Designing a nanobody against the endoribonuclease YbeY

The surface this nanobody covers combines exposed strands, the end of a helix and neighbouring loops, with aromatic and aliphatic side chains lying among acidic ones. It belongs to the target, endoribonuclease YbeY from Alphaproteobacteria. Nothing here is measured in a laboratory: structures and outcomes alike are computed.

Target sequence: MILGELDITRGDEAWLACDELITAAVKAALETCDQDTNGRACELSILLSDNDQVQELNREYREKDKPTNVLSFPALECEAPGELVLEPGPLHLGDIILAHGVVEVEAREQKITMEDHLTHLILHGVLHLLGYDHIEDEEAEVMESLEIALLKDFGIANPYASEAE

Starting nanobody sequence: QVQLQESGGGLVQAGGSLRLSCAASGTTLRISSGGWYRQAPGKERELVAGIGLLGRTRYADSVKGRFTISRDNAKNTVYLQMNSLKPEDTAVYYCAVTVGKGGGPYGEERYWGQGTQVTVSS

Computed backbone of the complex, before any changes:
């Protein structure tokens, strides 16, 4: 799949310059999902936000009144993997929103860089927009295997190694 | 059960305007994505306009510059303002929305309206 327009907006000034990192992660995830889009470019939006905004979205859309690291919302026109709305123009995937404070705390607690953690969360969010799911064990294994392979290309260690125990 | 209440269709002369509304009820969750599709007799259903969680809009080329999609989160409603209407815009218009969950499977969260007729006379 080919990246078209990627819209990155900052809702929190705490985010350091990361647009190139995010773009590279998005491209890598899309290239792994080699579906025939009939030459359509993929578009998505990313909001680099704070804990309060993510908590509000999590409450309003998931009935969970707490912040989380990343939320992803697939677009209407994006069916499950292999089901495309056949129309001209860009293929809109949806939206990804990140909470700076949660991501920062998680990176510190896991003793990894903010950049490596952000890369993983972007890959994770894009795979969710493409219809991958982490709910059932078999689906989780497929999604995690893709993430591990993609992260390896970025020189990032398997984030699920401690869970294999 | 989520229910969609569509309104604003009808008969209008070419060059006129209509405003379609699509309100979600039967849920405490907000519309995350909204859109309007249309289907003319003998044609396939096509996307007219879409609006995402973050407010980004998209339009079919045939309506760009004439139609505007918007949302009112307080009313859990998506709107389609249709200006400079043409006979070619005659179709049944369907609202489609996703409600609530981020990151879930697509089709099981999506809801469709029953459709509203828009007829543009010359």
């Amino acid at each position: 799949m080919i990246l078209g327009e990627l819209d990155i907006t900052r809702g929190d000034e705490a985010w350091l310059a990361c647009d190139e990192l995010i773009t590279a992660a998005v491209k890598a995830a899309l290239e792994t999902c080699d579906q025939d889009t009939n030459g359509r470019a993929c578009e998505l939006s990313i909001l680099l936000s704070d804990n309060d905004q993510v908590q509000e979205l999590n409450r309003e859309y998931r009935e969970k009144d707490k912040p989380t690291n990343v939320l992803s919302f697939p677009a209407l026109e994006c069916e499950a993997p292999g089901e495309l709305v056949l129309e001209p123009g860009p293929l809109h995937l949806g939206d990804i929103i990140l909470a700076h404070g949660v991501v920062e705390v998680e990176a510190r607690e896991q003793k990894i860089t903010m950049e490596d953690h952000l890369t993983h969360l972007i890959l994770h969010g894009v795979l969710h927009l493409l219809g991958y799911d982490h709910i059932e064990d078999e689906e989780a294994e497929v999604m995690e295997s893709l993430e591990i392979a993609l992260l390896k290309d970025f020189g990032i260690a398997n984030p699920y190694a401690s869970e294999a125990e | 059960q989520v229910q969609l209440q569509e309104s604003g269709g009808g008969l209008v002369q070419a060059g006129g305007s209509l405003r379609l509304s699509c309100a979600a009820s039967g849920t405490t969750l907000r519309i995350s994505s909204g859109g309007w599709y249309r289907q003319a007799p003998g044609k396939e259903r096509e996307l007219v306009a879409g609006i995402g969680l973050l407010g980004r809009t998209r339009y079919a080329d045939s309506v760009k510059g004439r139609f505007t999609i918007s949302r009112d989160n307080a009313k859990n409603t998506v709107y389609l303002q249709m200006n400079s209407l043409k006979p070619e815009d005659t179709a049944v218009y369907y609202c489609a929305v996703t409600v609530g969950k981020g990151g879930g499977p697509y089709g099981e969260e999506r809801y469709w309206g029953q459709g509203t007729q828009v007829t543009v006379s010359s």

Residues are numbered sequentially along each chain, not by an antibody scheme. All substitutions are in the binder, whose binding loops are CDR1, CDR2 and CDR3. Each variant is made from, and compared with, the baseline, meaning the best design so far.

Does R56→V weaken or strengthen predicted binding? It weakens it, so arginine stays. In CDR2, R56 only grazes target D7 and S45, and valine does little more beside target S45 and H92. Elsewhere, the salt bridge from binder R30 to target E60 disappears. A long, positive side chain may suit this acidic neighbourhood even without close contact.

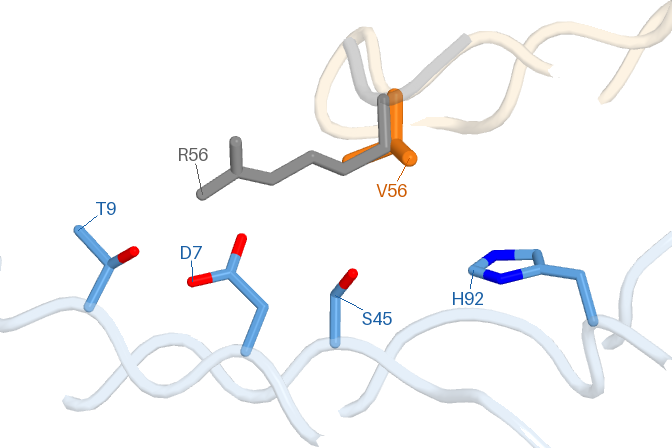
R56→V is shown with the old side chain in gray, the new one in orange, and target D7, T9, S45 and H92 in blue. Only one of the repeated predictions is pictured each time, with dashes for its possible hydrogen bonds; only those that persist from model to model count as bonds in the text.

Should G103→R be considered a predicted downgrade from the baseline? No, it is essentially a lateral move, and glycine is retained. Either residue at this CDR3 position forms a backbone-to-backbone hydrogen bond with target S72. That bond needs no side chain, which probably explains the tolerance.

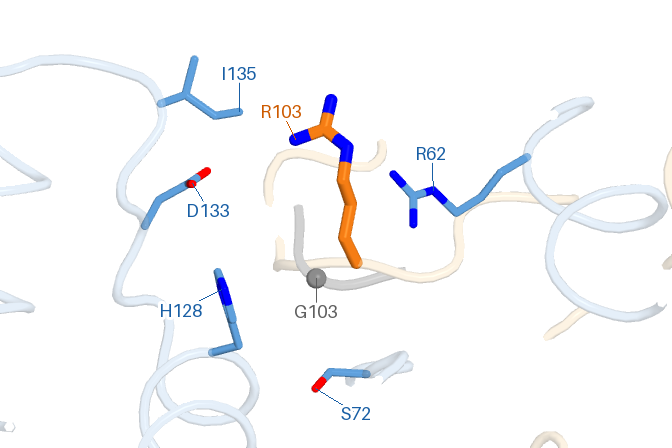
G103→R is shown with target R62, S72, H128, D133 and I135.

Relative to the baseline, is L54→Y modelled as a tighter or a looser binder? Far looser, and it is dropped. Leucine in CDR2 rests against target S45, L47, D95 and I97, all on strands. The tyrosine variant cannot be placed reliably, so its contacts are unknown, but the ring may be too bulky for this spot.

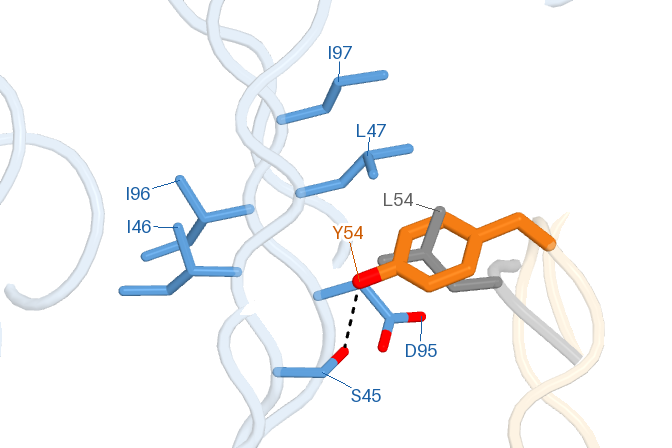
L54→Y is shown with target strand residues including S45, L47, D95 and I97.

Suppose S32→M were present: would we expect a poorer binder? Yes, a poorer one, so serine stays. Both side chains at this CDR1 position lie against target Y61 and F73, but with methionine, binder L53 loses its packing against target D95, as does binder L54 against target S45. The longer side chain gains no new partner and may nudge CDR2 out of place.

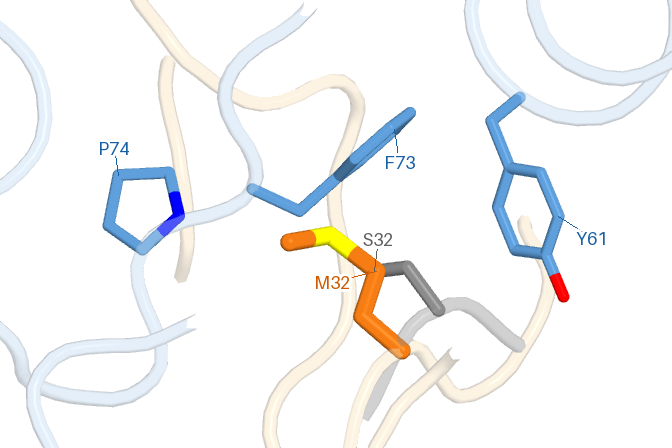
S32→M is shown with target Y61, F73 and P74.

Does G100→P weaken or strengthen binding in the prediction? It strengthens it, and this variant becomes the baseline. Glycine in CDR3 hardly reaches target Y61 and F73, whereas proline settles against Y61. The binder shifts, gaining hydrogen bonds from its R56 to target S45 and from its P105 backbone to target R62, while CDR1 gives up some packing. Added nonpolar surface and a stiffer loop could both contribute.

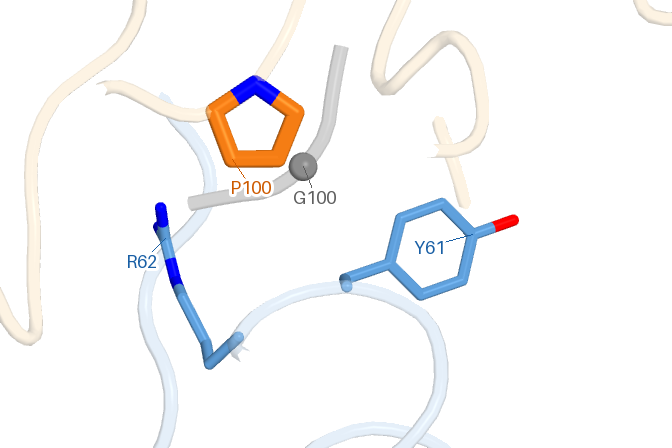
G100→P is shown with target Y61 and R62.

Is L53→F a computed downgrade from this baseline? Yes, a large one, and leucine is kept. In CDR2, leucine meets target Y61 and F73 and hydrogen-bonds through its backbone to target D95. Phenylalanine preserves these contacts and adds packing against target L57, D95 and I97, although binder G107 loses its backbone bond to target R62. The local contacts do not explain so large a drop.

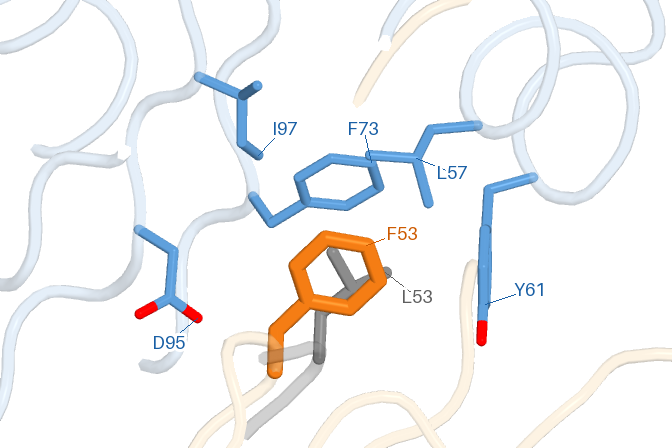
L53→F is shown with target L57, Y61, F73, D95 and I97.

Is the S32→L variant predicted to bind more tightly or more loosely than the baseline? Much more loosely, so it is discarded. Serine now only brushes target Y61 and F73, and the leucine variant yields no dependable binding arrangement. Together with the methionine result, this suggests there is little room here for a larger side chain.

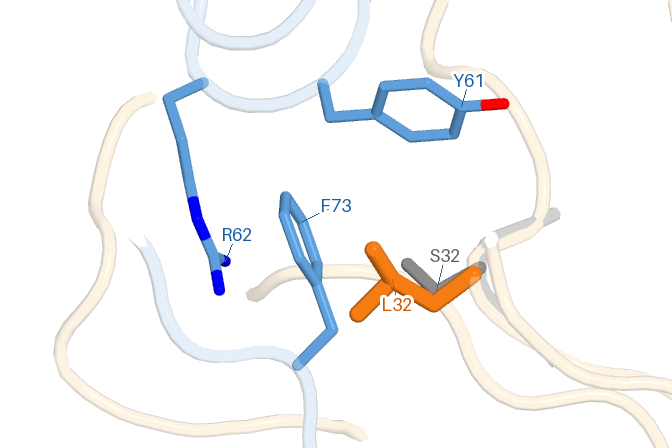
S32→L, laid onto the earlier design's pose, is shown with target Y61, R62 and F73.

With T98→L in place, would the modelled binder be poorer? No, better, and the substitution is carried forward. Threonine in CDR3 contacts target L76, while leucine spreads across target P74, L76 and E79. Binder L54 also gains a backbone hydrogen bond to target D95. A larger, nonpolar side chain plausibly covers the proline and leucine patch more fully.

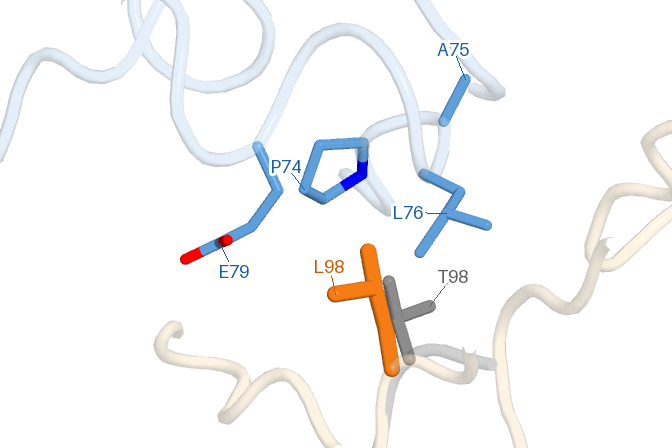
T98→L is shown with target P74, A75, L76 and E79.

Does R110→N weaken or strengthen expected binding? It weakens it greatly, and arginine remains. This CDR3 arginine hydrogen-bonds to the backbone of target L76 and forms salt bridges with target E79 and E83. Asparagine instead bonds to target E77, the pose changes, and binder L54 comes away from target L47 and I97. The reach and positive charge of arginine appear to help orient the whole binder.

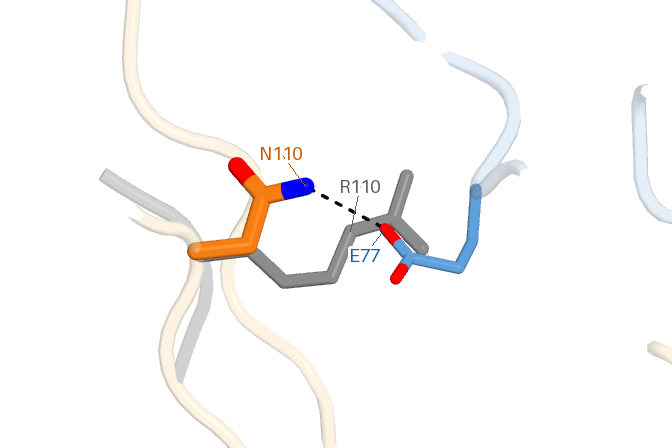
R110→N is shown with target E77, the old binder being laid onto the new pose.

Should L29→T count as a downgrade in predicted binding? No, it is an upgrade and joins the baseline. Leucine in CDR1 leans on target E63, whereas threonine hydrogen-bonds to that glutamate and lies against target Y61. Binder P100 also picks up contact with target R62. A small side chain with a hydroxyl seems better matched to this polar site.

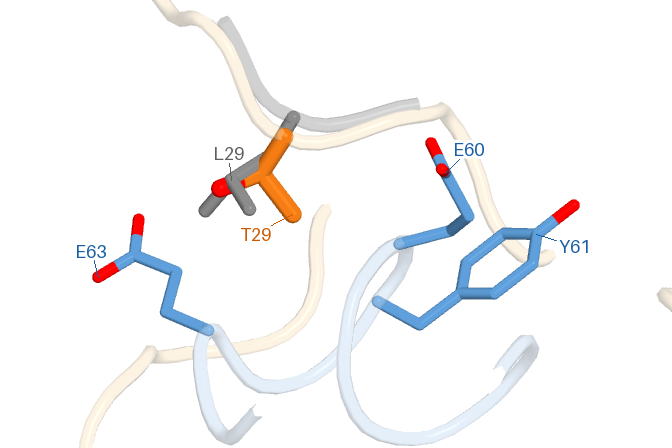
L29→T is shown with target E60, Y61 and E63.

Compared with the baseline, is L54→N computed to be tighter or looser? Far looser, so leucine stays. Leucine covers target L47, D95 and I97, with a backbone hydrogen bond to D95. Asparagine is similar in size but polar, and merely skims target S45 and D95. Alongside the tyrosine result, this points to a need for a medium-sized hydrophobic side chain.

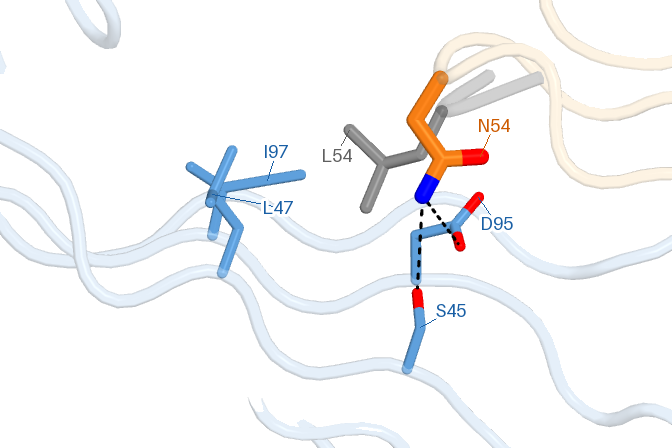
L54→N is shown with target S45, L47, D95 and I97.

If P100→R were present, would the prediction be for a poorer binder? Yes, and proline is retained. Proline now touches target Y61, R62 and F73. Arginine keeps Y61 and bonds to the backbone of target S72, but binder G103 and G107 lose their backbone hydrogen bonds to target R62. A positive charge so near that target arginine may unsettle the loop.

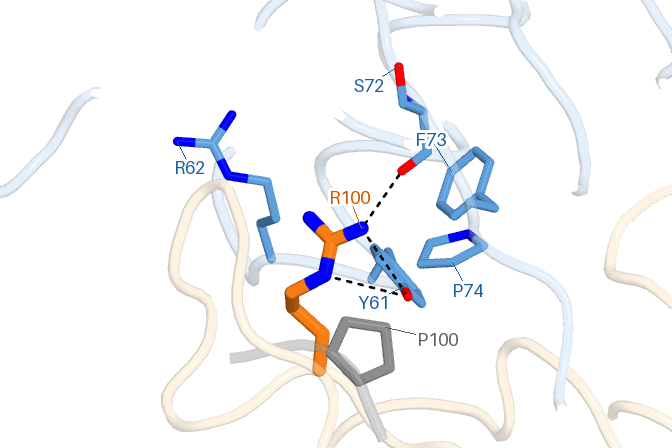
P100→R is shown with target Y61, R62, S72, F73 and P74.

Does R30→K weaken or strengthen modelled binding? Neither; it holds about steady, and the baseline is unchanged. Arginine in CDR1 contacts target Y61 and forms a salt bridge with target E60, while lysine keeps only the Y61 contact. The bridge seems dispensable here, or its loss may be offset by binder T28 gaining a hydrogen bond to target E63.

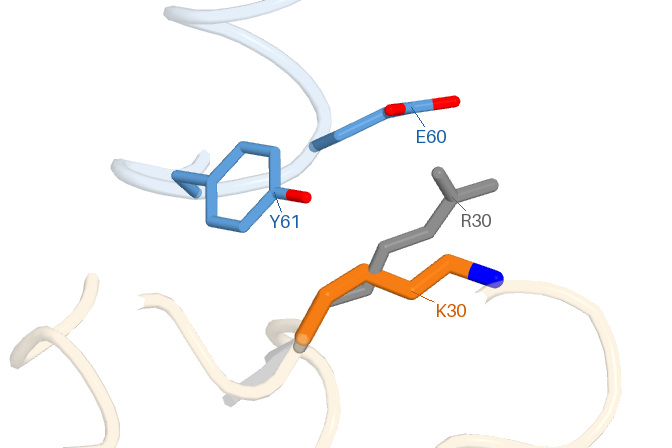
R30→K is shown with target E60 and Y61.

Should S33→A + L53→H be regarded as a predicted downgrade? Yes, a severe one, and neither substitution is kept. Serine in CDR1 sits against target A75 and L76 and bonds to the L76 backbone, whereas alanine has no lasting contact. Histidine still meets target Y61 and F73 but lacks leucine's contact with target L57 and its backbone bond to target D95. Both positions lose interactions, so the blame cannot be assigned to either alone.

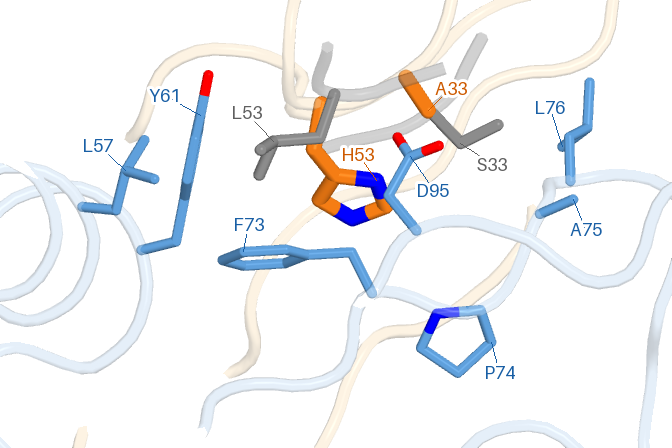
S33→A + L53→H is shown with target L57, Y61, F73, P74, A75, L76 and D95.

Relative to the baseline, is P100→L a tighter or a looser binder? Neither; predicted affinity is about the same, and proline stays. Leucine exchanges proline's contacts with target Y61 and F73 for one with target E63, while remaining against target R62. Since leucine is tolerated where arginine costs something, nonpolar character may matter more than the proline ring itself.

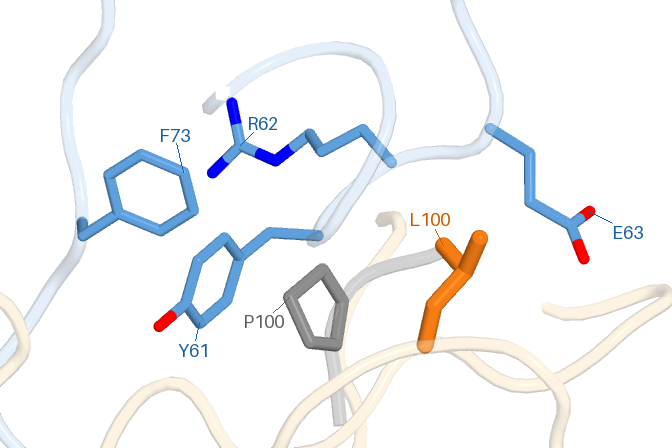
P100→L is shown with target Y61, R62, E63 and F73.

Suppose T28→I + G104→K were present: would the binder be poorer? No, it is predicted to be about as good as before, and the pair is not adopted. Neither threonine nor isoleucine at CDR1 position 28 holds a consistent contact in this comparison. In CDR3, lysine, like glycine, only grazes target R62 and K64, adding a faint touch on target I135. Such peripheral positions would be expected to tolerate change.

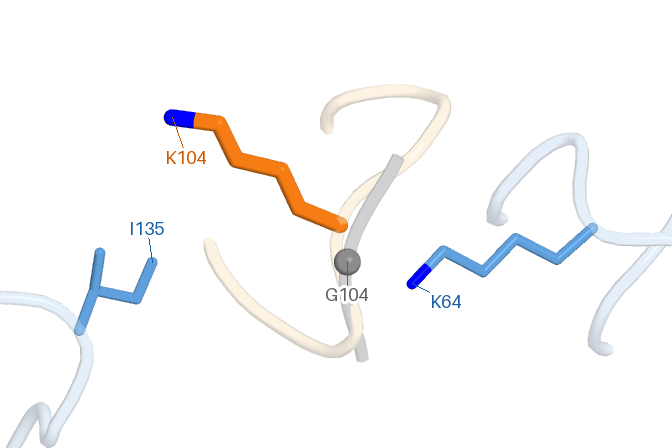
G104→K is shown with target K64 and I135.

Does G52→R + L53→F weaken or strengthen predicted binding? It strengthens it, and both CDR2 substitutions are carried forward. Glycine scarcely reaches target D95. Arginine forms a salt bridge with it, hydrogen-bonds to target S45 and H92, and lies along target L44, A75, H92 and G94. Phenylalanine keeps leucine's contacts with target L57, Y61 and F73 and the backbone bond to D95, and adds packing against target D95 and I97. Because L53→F alone fares badly on an earlier baseline, arginine may be what makes the ring acceptable. However, G52→R is never tried alone and the baseline has changed in between, so the gain belongs to the pair.

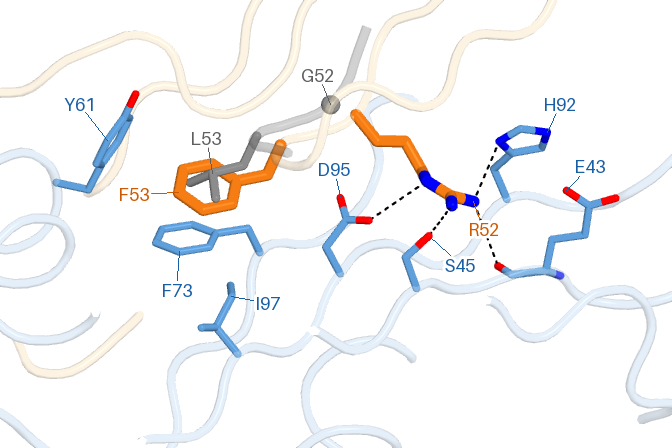
G52→R + L53→F is shown with target E43, S45, Y61, F73, H92, D95 and I97.

This variant is the best design overall. It carries L29→T + G52→R + L53→F + T98→L + G100→P and is predicted to bind far better than the starting nanobody, with a confidently modelled interface.

Final nanobody sequence: QVQLQESGGGLVQAGGSLRLSCAASGTTTRISSGGWYRQAPGKERELVAGIRFLGRTRYADSVKGRFTISRDNAKNTVYLQMNSLKPEDTAVYYCAVLVPKGGGPYGEERYWGQGTQVTVSS

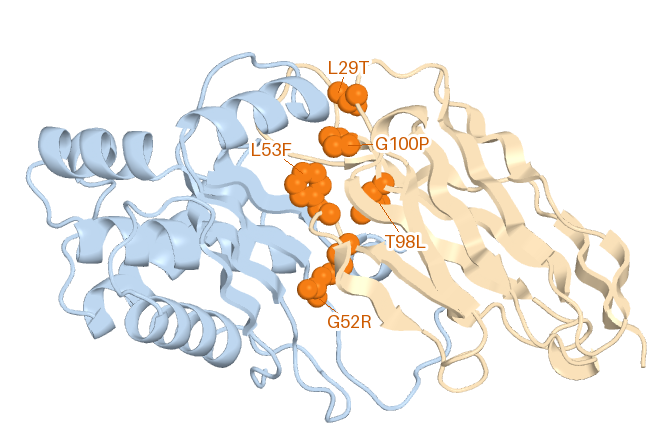
The whole final complex is shown with the target in pale blue, the binder in pale orange and the side chains that differ from the start as orange spheres.

For this target, the predictions favor nonpolar contacts bordered by well-placed positive charges. In CDR2, they favor binder R52 together with F53, the arginine pairing with target D95 and the ring lying against target Y61 and F73, while binder L54 covers target L47 and I97. In CDR3, they favor leucine at 98 over target P74 and L76, and proline or leucine at 100 beside target R62. Binder R56 suits the acidic cluster of target E5, D7 and E43, and binder R110 holds the backbone of target L76. CDR1 does best with small polar residues, threonine at 29 and serine at 32.

The predictions disfavor larger side chains at binder position 32, tyrosine or asparagine at 54, arginine at 100, and short neutral replacements for the arginines at 56 and 110. They also argue against L53→F on its own and against S33→A + L53→H. Binder positions 28, 30, 103 and 104 accept the substitutions tried, with little computed gain or loss.